# Mutations in a minibinder against an Actinomycetes chorismate mutase domain-containing protein

The target was a chorismate mutase domain-containing protein from Actinomycetes.

Target sequence: MSIVEVRSQIDLIDEQIVKLLAARQKLVKEAARYKSDEHAVRAPDRRATMMARRREWAITEGVSPDVVGRVYEAMIDSFIDLELQEHARITETSPDG

Starting minibinder: MSEEERREMYRELLEELKEELEEILEEMKEEGLPEMYINFLESVIRDAESWIENEPTEDNVDALEIDIGAFRRLIRKARQ

Predicted complex (target, then binder):
Amino acid sequence: MSIVEVRSQIDLIDEQIVKLLAARQKLVKEAARYKSDEHAVRAPDRRATMMARRREWAITEGVSPDVVGRVYEAMIDSFIDLELQEHARITETSPDG
Amino acid sequence: MSEEERREMYRELLEELKEELEEILEEMKEEGLPEMYINFLESVIRDAESWIENEPTEDNVDALEIDIGAFRRLIRKARQ
């Protein structure tokens, strides 16, 4: 297999990853509707357990748990920021609820 | 149970789990598992040390239990 073919296969995988991130974003935006305040958005109750489960999945699939951990840390933080923006938008456009 | 008593309970649990992780680390070295797993488990042990000192919570106890289970399954698979 050539390097060009390897890169093409990686592109196909990355496209699927972006589709899954789009689905995740929709759920994160929906979750913002159920949060009463900014504190609830920022403080996931079970973050350490959630991260350990992702690392467990990484080990099961033979993927570096360090790689998966770093990806999910960045992903979770980015989606918290996005959820905070969505929560603020909802509060500003519907102050009476 | 008071908050101080609960924190001390979780601290004791974390210490026990850290000792178990240290035993698992030695088993992984004996089995010759890849460095990526050994290095990562060493980082988990350092996290446990910090949690014992600063953050003895139920969430952190549960996280280490998941890690232990995952690494024990990895060792069992390597021994097959």

However plausible they seem, all structures and binding effects described here were computed, not measured.

## Step 1: D67Y

Against the target, D67Y made for a better predicted binder. In binder helix 3, D67 had formed a salt bridge with target R55. The tyrosine hydrogen-bonded to R55 instead and packed against both it and target A52, while binder F40 lost contact with target D66. The ring probably helped by covering more surface while still offering the arginine a polar partner. D67Y was carried forward.

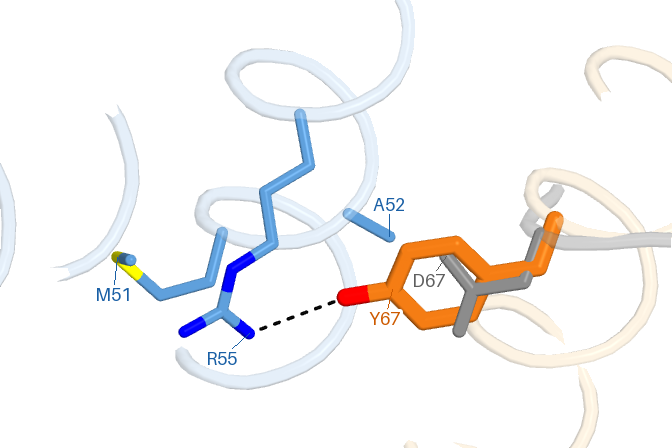
D67Y beside target M51, A52 and R55, with the old side chain in gray, the new one in orange and target residues in blue. Only one of the repeated predictions is pictured each time, with dashes for its possible hydrogen bonds; a bond that most other predictions lack is treated as absent in the text.

## Step 2: D62N

With D62N, predicted affinity stayed about level with the best design so far. In the starting design, D62 of binder helix 3 had formed a salt bridge with target R46, but by now it only grazed target T49, as did the asparagine. Its charge apparently contributed little, and D62 stayed.

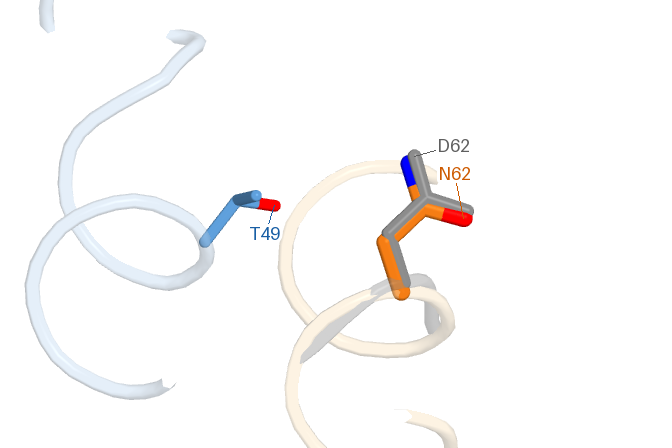
D62N near target T49.

## Step 3: F71Y

The predicted binding verdict for F71Y was steady. Either ring at this position in binder helix 3 rested against target I59, and the added hydroxyl found no new partner on the target. The mutation was not adopted at this step.

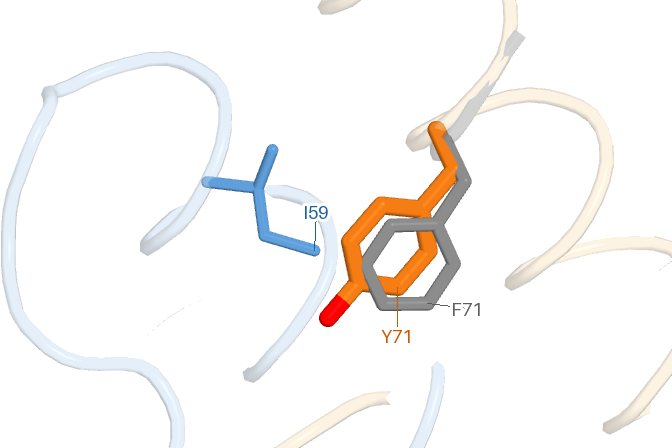
F71Y beside target I59.

## Step 4: F40H and D62N

Two mutations were made together, F40H and D62N, and the outcome was a steep decline in predicted binding. In binder helix 2, histidine lay against target R55 and P65 just as phenylalanine had, and binder residue 62 still only brushed target T49. These contacts did not explain the loss. D62N had been neutral alone, but F40H had not been tried alone, so the loss could be assigned only to the pair. Both were dropped.

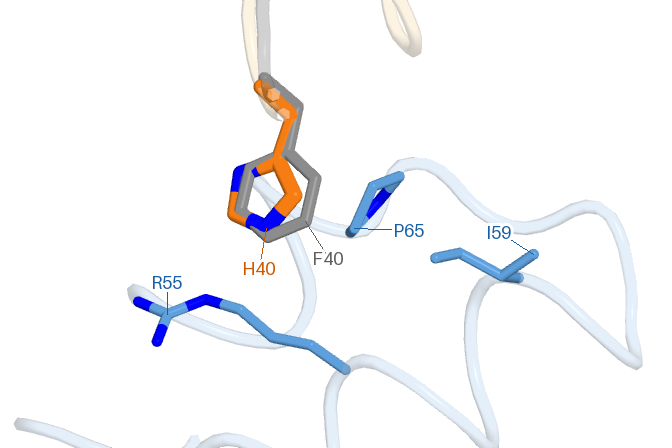
F40H with target R55, I59 and P65.

## Step 5: N60T

Computed against the best design so far, N60T came out flat for binding. Both asparagine and threonine at this spot in binder helix 3 made only marginal contact with target A48. Binder F40 picked up a contact with target I59, with no evident benefit. N60 was retained.

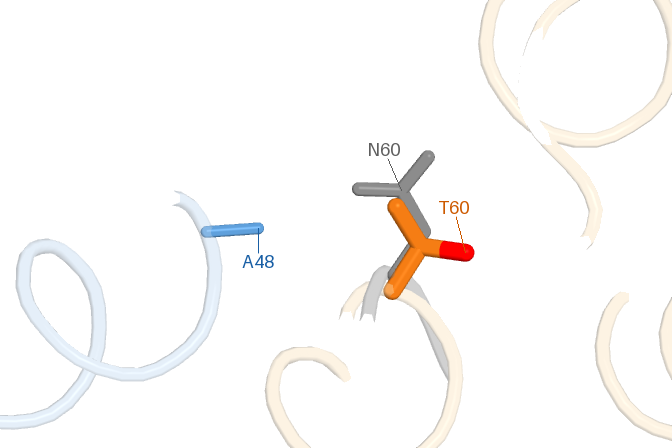
N60T near target A48.

## Step 6: F40H and F71Y

When it came to F40H with F71Y, predicted binding got better. Both positions kept their partners: binder H40 sat against target R55 and P65, and binder Y71 against target I59. Elsewhere, binder M36 gained a contact with target V63, and binder W51 slipped away from target A48.

F71Y had been neutral alone, and F40H had been part of a much poorer pair, so the effect of these mutations seemed to depend on their company. The two more polar rings may have settled helices 2 and 3 a little differently on the target, though the contacts did not establish that. Both joined D67Y in the best design so far.

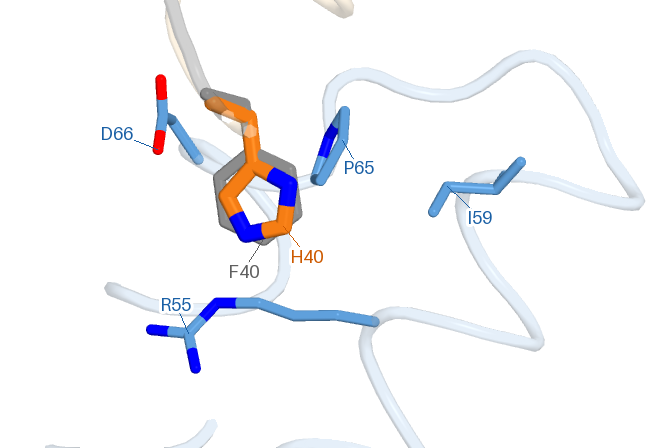
F40H with target R55, I59, P65 and D66.

## Step 7: H40W

H40W made for a far worse binder in the prediction. Tryptophan touched the same target residues as histidine, R55 and P65, so no lost contact accounted for the drop. Its double ring may have been too bulky for the space between binder helix 2 and the target. H40 stayed.

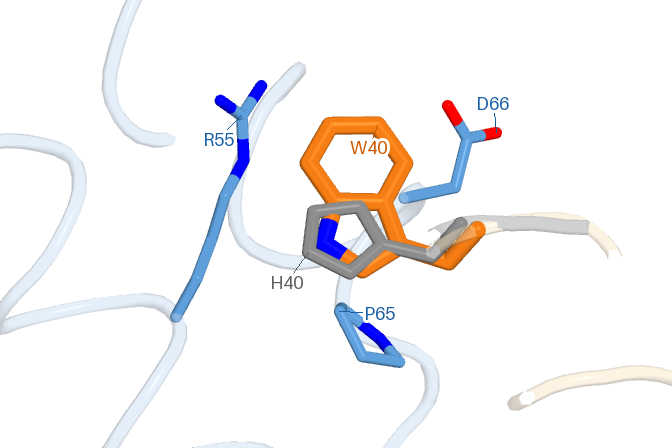
H40W with target R55, P65 and D66.

## Step 8: Y37F

After Y37F, expected affinity for the target stayed put. In binder helix 2, phenylalanine preserved the tyrosine's packing against target I59 and P65, suggesting that the ring did the work and the hydroxyl was dispensable. The best design so far kept Y37.

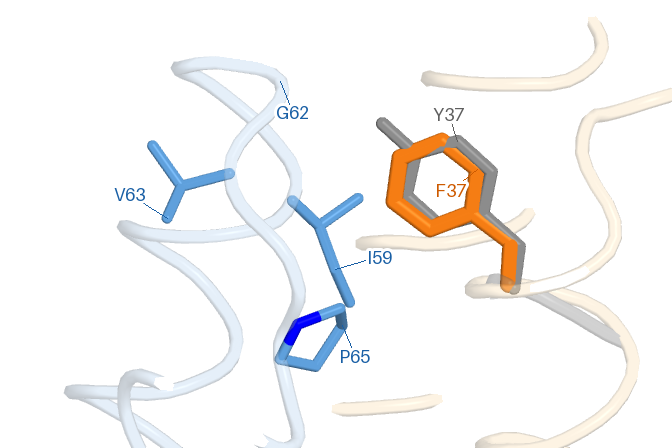
Y37F with target I59, G62, V63 and P65.

## Step 9: W51Q and I66V

For W51Q with I66V, the modelled verdict was little change in binding. W51 in binder helix 2 had scarcely reached target A48, and glutamine made no lasting target contact. In binder helix 3, the shorter valine still met target A52, R53 and E56, and binder D62 came to rest against target T49. Neither the tryptophan nor the extra carbon of isoleucine seemed essential, although offsetting effects could not be excluded. Neither mutation was kept.

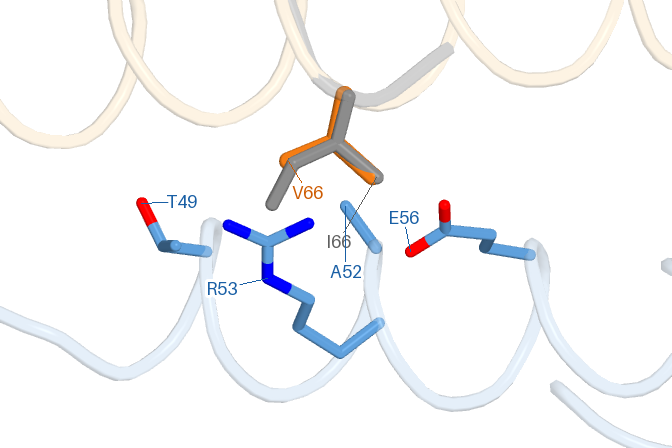
I66V with target T49, A52, R53 and E56.

## Step 10: D59S

The binder received D59S, and predicted binding declined. D59 in binder helix 3 sat where a target loop ran into a helix. It packed against target D45, R46 and A48, hydrogen-bonded to the backbone of R47, A48 and T49, and made further hydrogen bonds to T49.

Serine kept the bonds to A48 and T49 but lost the packing and the bond to R47. The first turn of a helix exposes backbone NH groups that suit a carboxylate, and a short, neutral side chain probably capped them less fully. New contacts from binder W51 and D62 to target A48 and T49, respectively, did not make up the difference. D59 stayed.

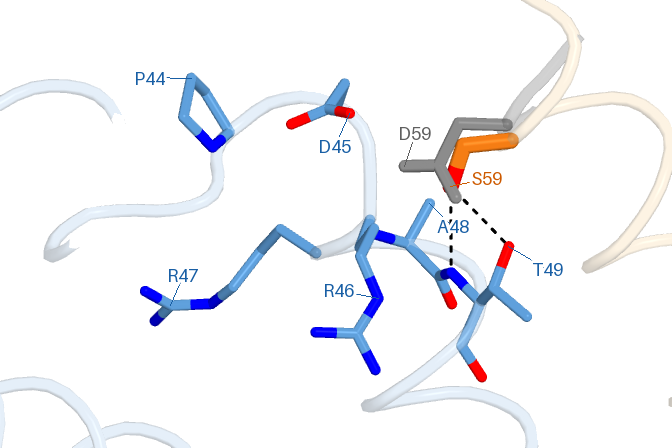
D59S beside target residues P44 through T49.

## Step 11: D59E and I66K

Compared with the best design so far, D59E with I66K was computed to be strongly negative for binding. The glutamate bonded to the backbone of target R46, R47 and A48, and its side chain no longer bonded to T49. Further along binder helix 3, the lysine kept target A52 and R53 but traded E56 for T49.

The longer acid may have put the helix cap out of register, and lysine may have brought an unwelcome positive charge near target R53. Their shares of the loss could not be separated, and both were discarded.

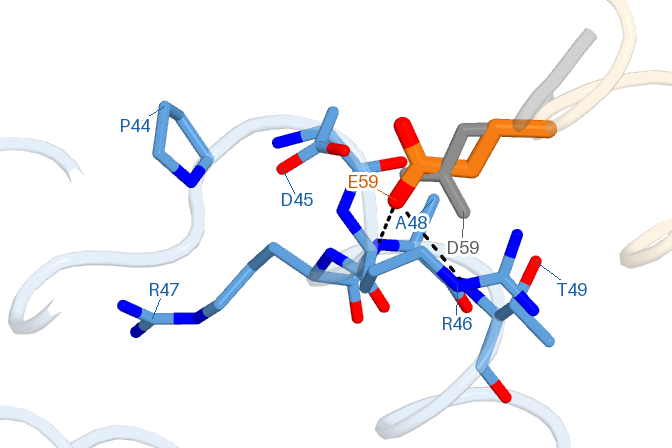
D59E beside target residues P44 through T49.

## Step 12: M36P and Y37R

As for M36P with Y37R, modelled binding got much worse. In binder helix 2, M36 had lain against target V63 and S64, and Y37 against target I59 and P65. Proline held no stable contact, and arginine only skimmed target G62 through P65. The loss of this largely nonpolar packing was a likely cause, and proline may also have altered the binder backbone. Neither mutation was tested alone, and neither was kept.

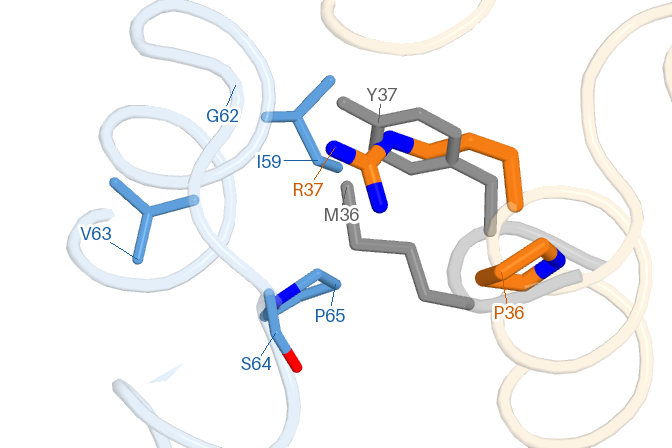
M36P and Y37R with target I59 and G62 through P65.

## Step 13: H40Y

Against the target, H40Y gave a much poorer predicted binder. Tyrosine kept the packing with target R55 and P65, added a hydrogen bond to R55 and reached target D66, but binder M36 lost its contact with target V63. Together with H40W, this suggested that rings longer than histidine or phenylalanine disturbed the seating of helix 2, even when they made extra contacts of their own. H40 was retained.

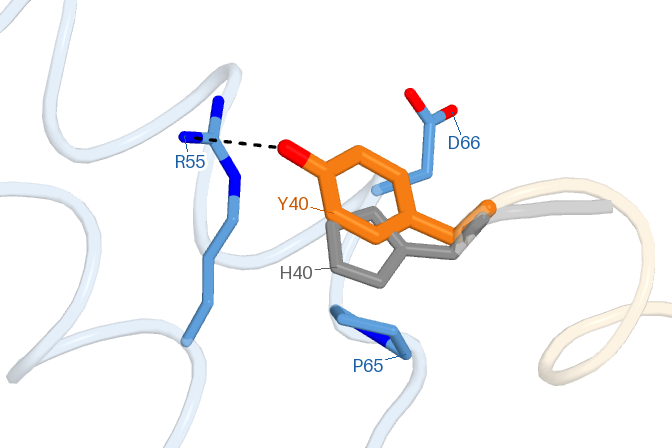
H40Y with target R55, P65 and D66.

## Step 14: A70F

With A70F, affinity was predicted to fall sharply. A70 in binder helix 3 had fitted against target E56 and I59. The mutant could not be placed on the target reliably, so its contacts were unknown. A plausible reading was that the helices approached closely enough here to admit a methyl group but not a benzyl group. A70 stayed.

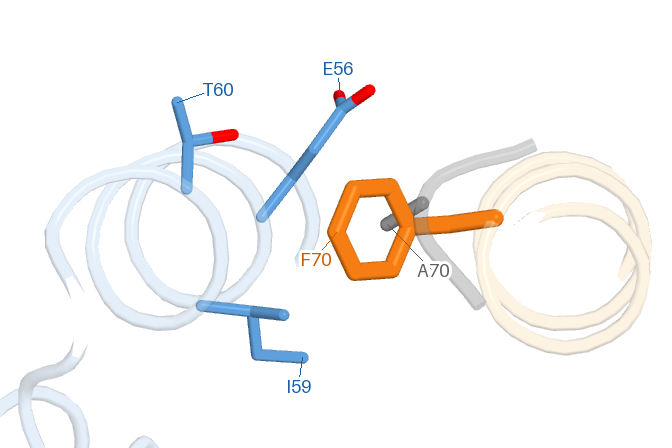
A70F with target E56, I59 and T60.

## Step 15: D59N

The computed verdict on D59N was worsened binding. Asparagine kept its contacts with target D45 and R46 and the hydrogen bonds to T49, but lost the packing with A48 and the bonds to the R47 and A48 backbone. Binder W51 regained contact with target A48. Because asparagine is nearly the size of aspartate, the result supported the idea that this helix end preferred a charged group with two accepting oxygens. The mutation was dropped.

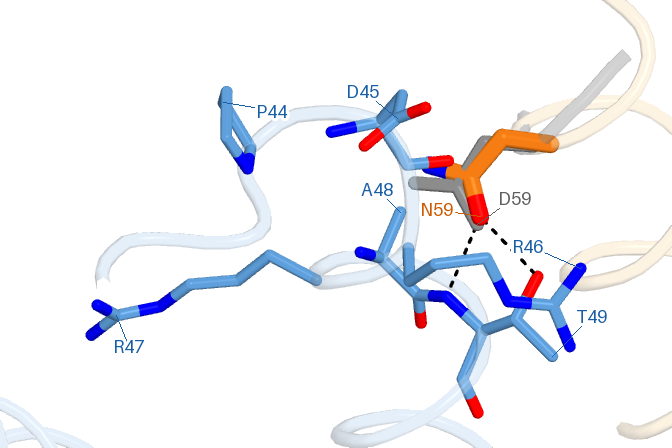
D59N beside target residues P44 through T49.

## Step 16: A63N

A63N was introduced, and the outcome was a large decline in predicted binding. A63 in binder helix 3 had nestled against target A48, whereas asparagine made only glancing contact with A48, T49 and A52. One turn away, binder D59 lost its packing with target D45 and R46 and its bond to the R47 backbone. The larger, polar side chain probably held this end of the helix off the target and loosened the cap. A63 was kept.

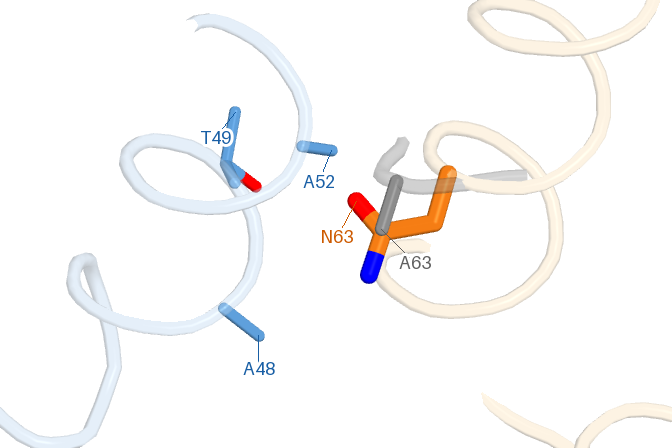
A63N with target A48, T49 and A52.

## Step 17: L13Q

Set against the best design so far, L13Q was flat for computed binding. Neither leucine nor glutamine at this position in binder helix 1 had any persistent contact with the target, which fitted the result. Binder W51 again settled against target A48 without evident gain. L13 stayed.

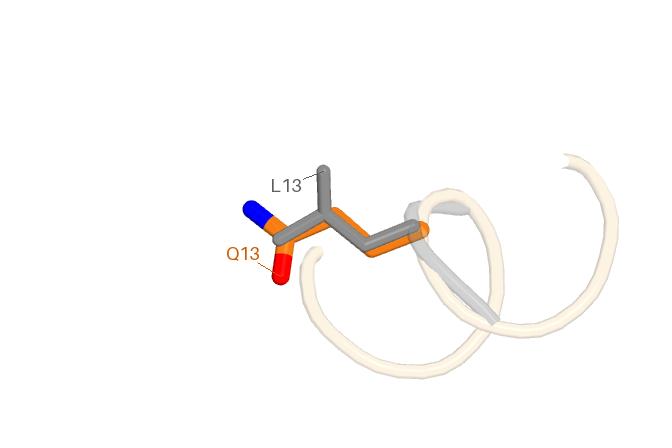
L13Q, with no target residue close enough to be drawn.

## Step 18: Y67Q and Y71L

When it came to Y67Q with Y71L, both in binder helix 3, predicted binding got worse. Glutamine hydrogen-bonded to the backbone of target A52 but gave up the tyrosine's packing with A52 and R55 and its bond to R55. Leucine still touched target I59, and binder W51 gained contact with target A48. The lost contacts pointed to position 67, in line with step 1, but Y71L could also have contributed. Both were discarded.

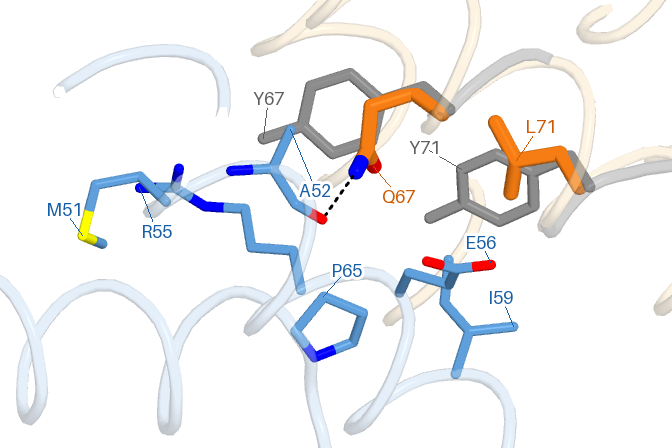
Y67Q and Y71L with target M51, A52, R55, E56, I59 and P65.

## The resulting design: F40H, D67Y and F71Y

The best design overall came from step 6 and carried F40H, D67Y and F71Y. It was predicted to bind far better than the starting design, and its interface was modelled with confidence.

Final sequence: MSEEERREMYRELLEELKEELEEILEEMKEEGLPEMYINHLESVIRDAESWIENEPTEDNVDALEIYIGAYRRLIRKARQ

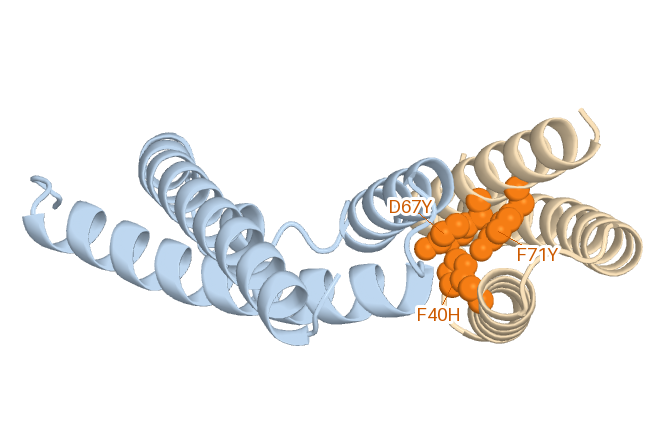
The whole final complex, with the target in pale blue, the binder in pale orange and the side chains changed by F40H, D67Y and F71Y as orange spheres.

## What the predictions favored

At the start of the target helix, R47 to T49, the predictions favored an aspartate at binder position 59. Serine and asparagine did worse, and glutamate did far worse when paired with I66K.

Along binder helix 3, they favored alanine at 63 and 70, where the larger residues tried were very costly, and tyrosine over aspartate at 67, facing target A52 and R55. A branched nonpolar residue suited position 66. Binder Y71 and L74 covered target I59, and binder R73 formed a salt bridge with target E56, though positions 73 and 74 were never varied.

On binder helix 2, they favored M36 and an aromatic ring at 37 against the target stretch from I59 to P65. Position 40 called for a modest ring, with histidine helping only in the company of Y71. Binder positions 13, 51, 60 and 62 seemed to matter little, apart from the poor pairing of D62N with F40H.

The changes to avoid, by these predictions, were replacing the aspartate at 59, adding bulk at 40, 63 or 70, and exchanging the packing residues at 36, 37 and 67 for ones that no longer lay against the target.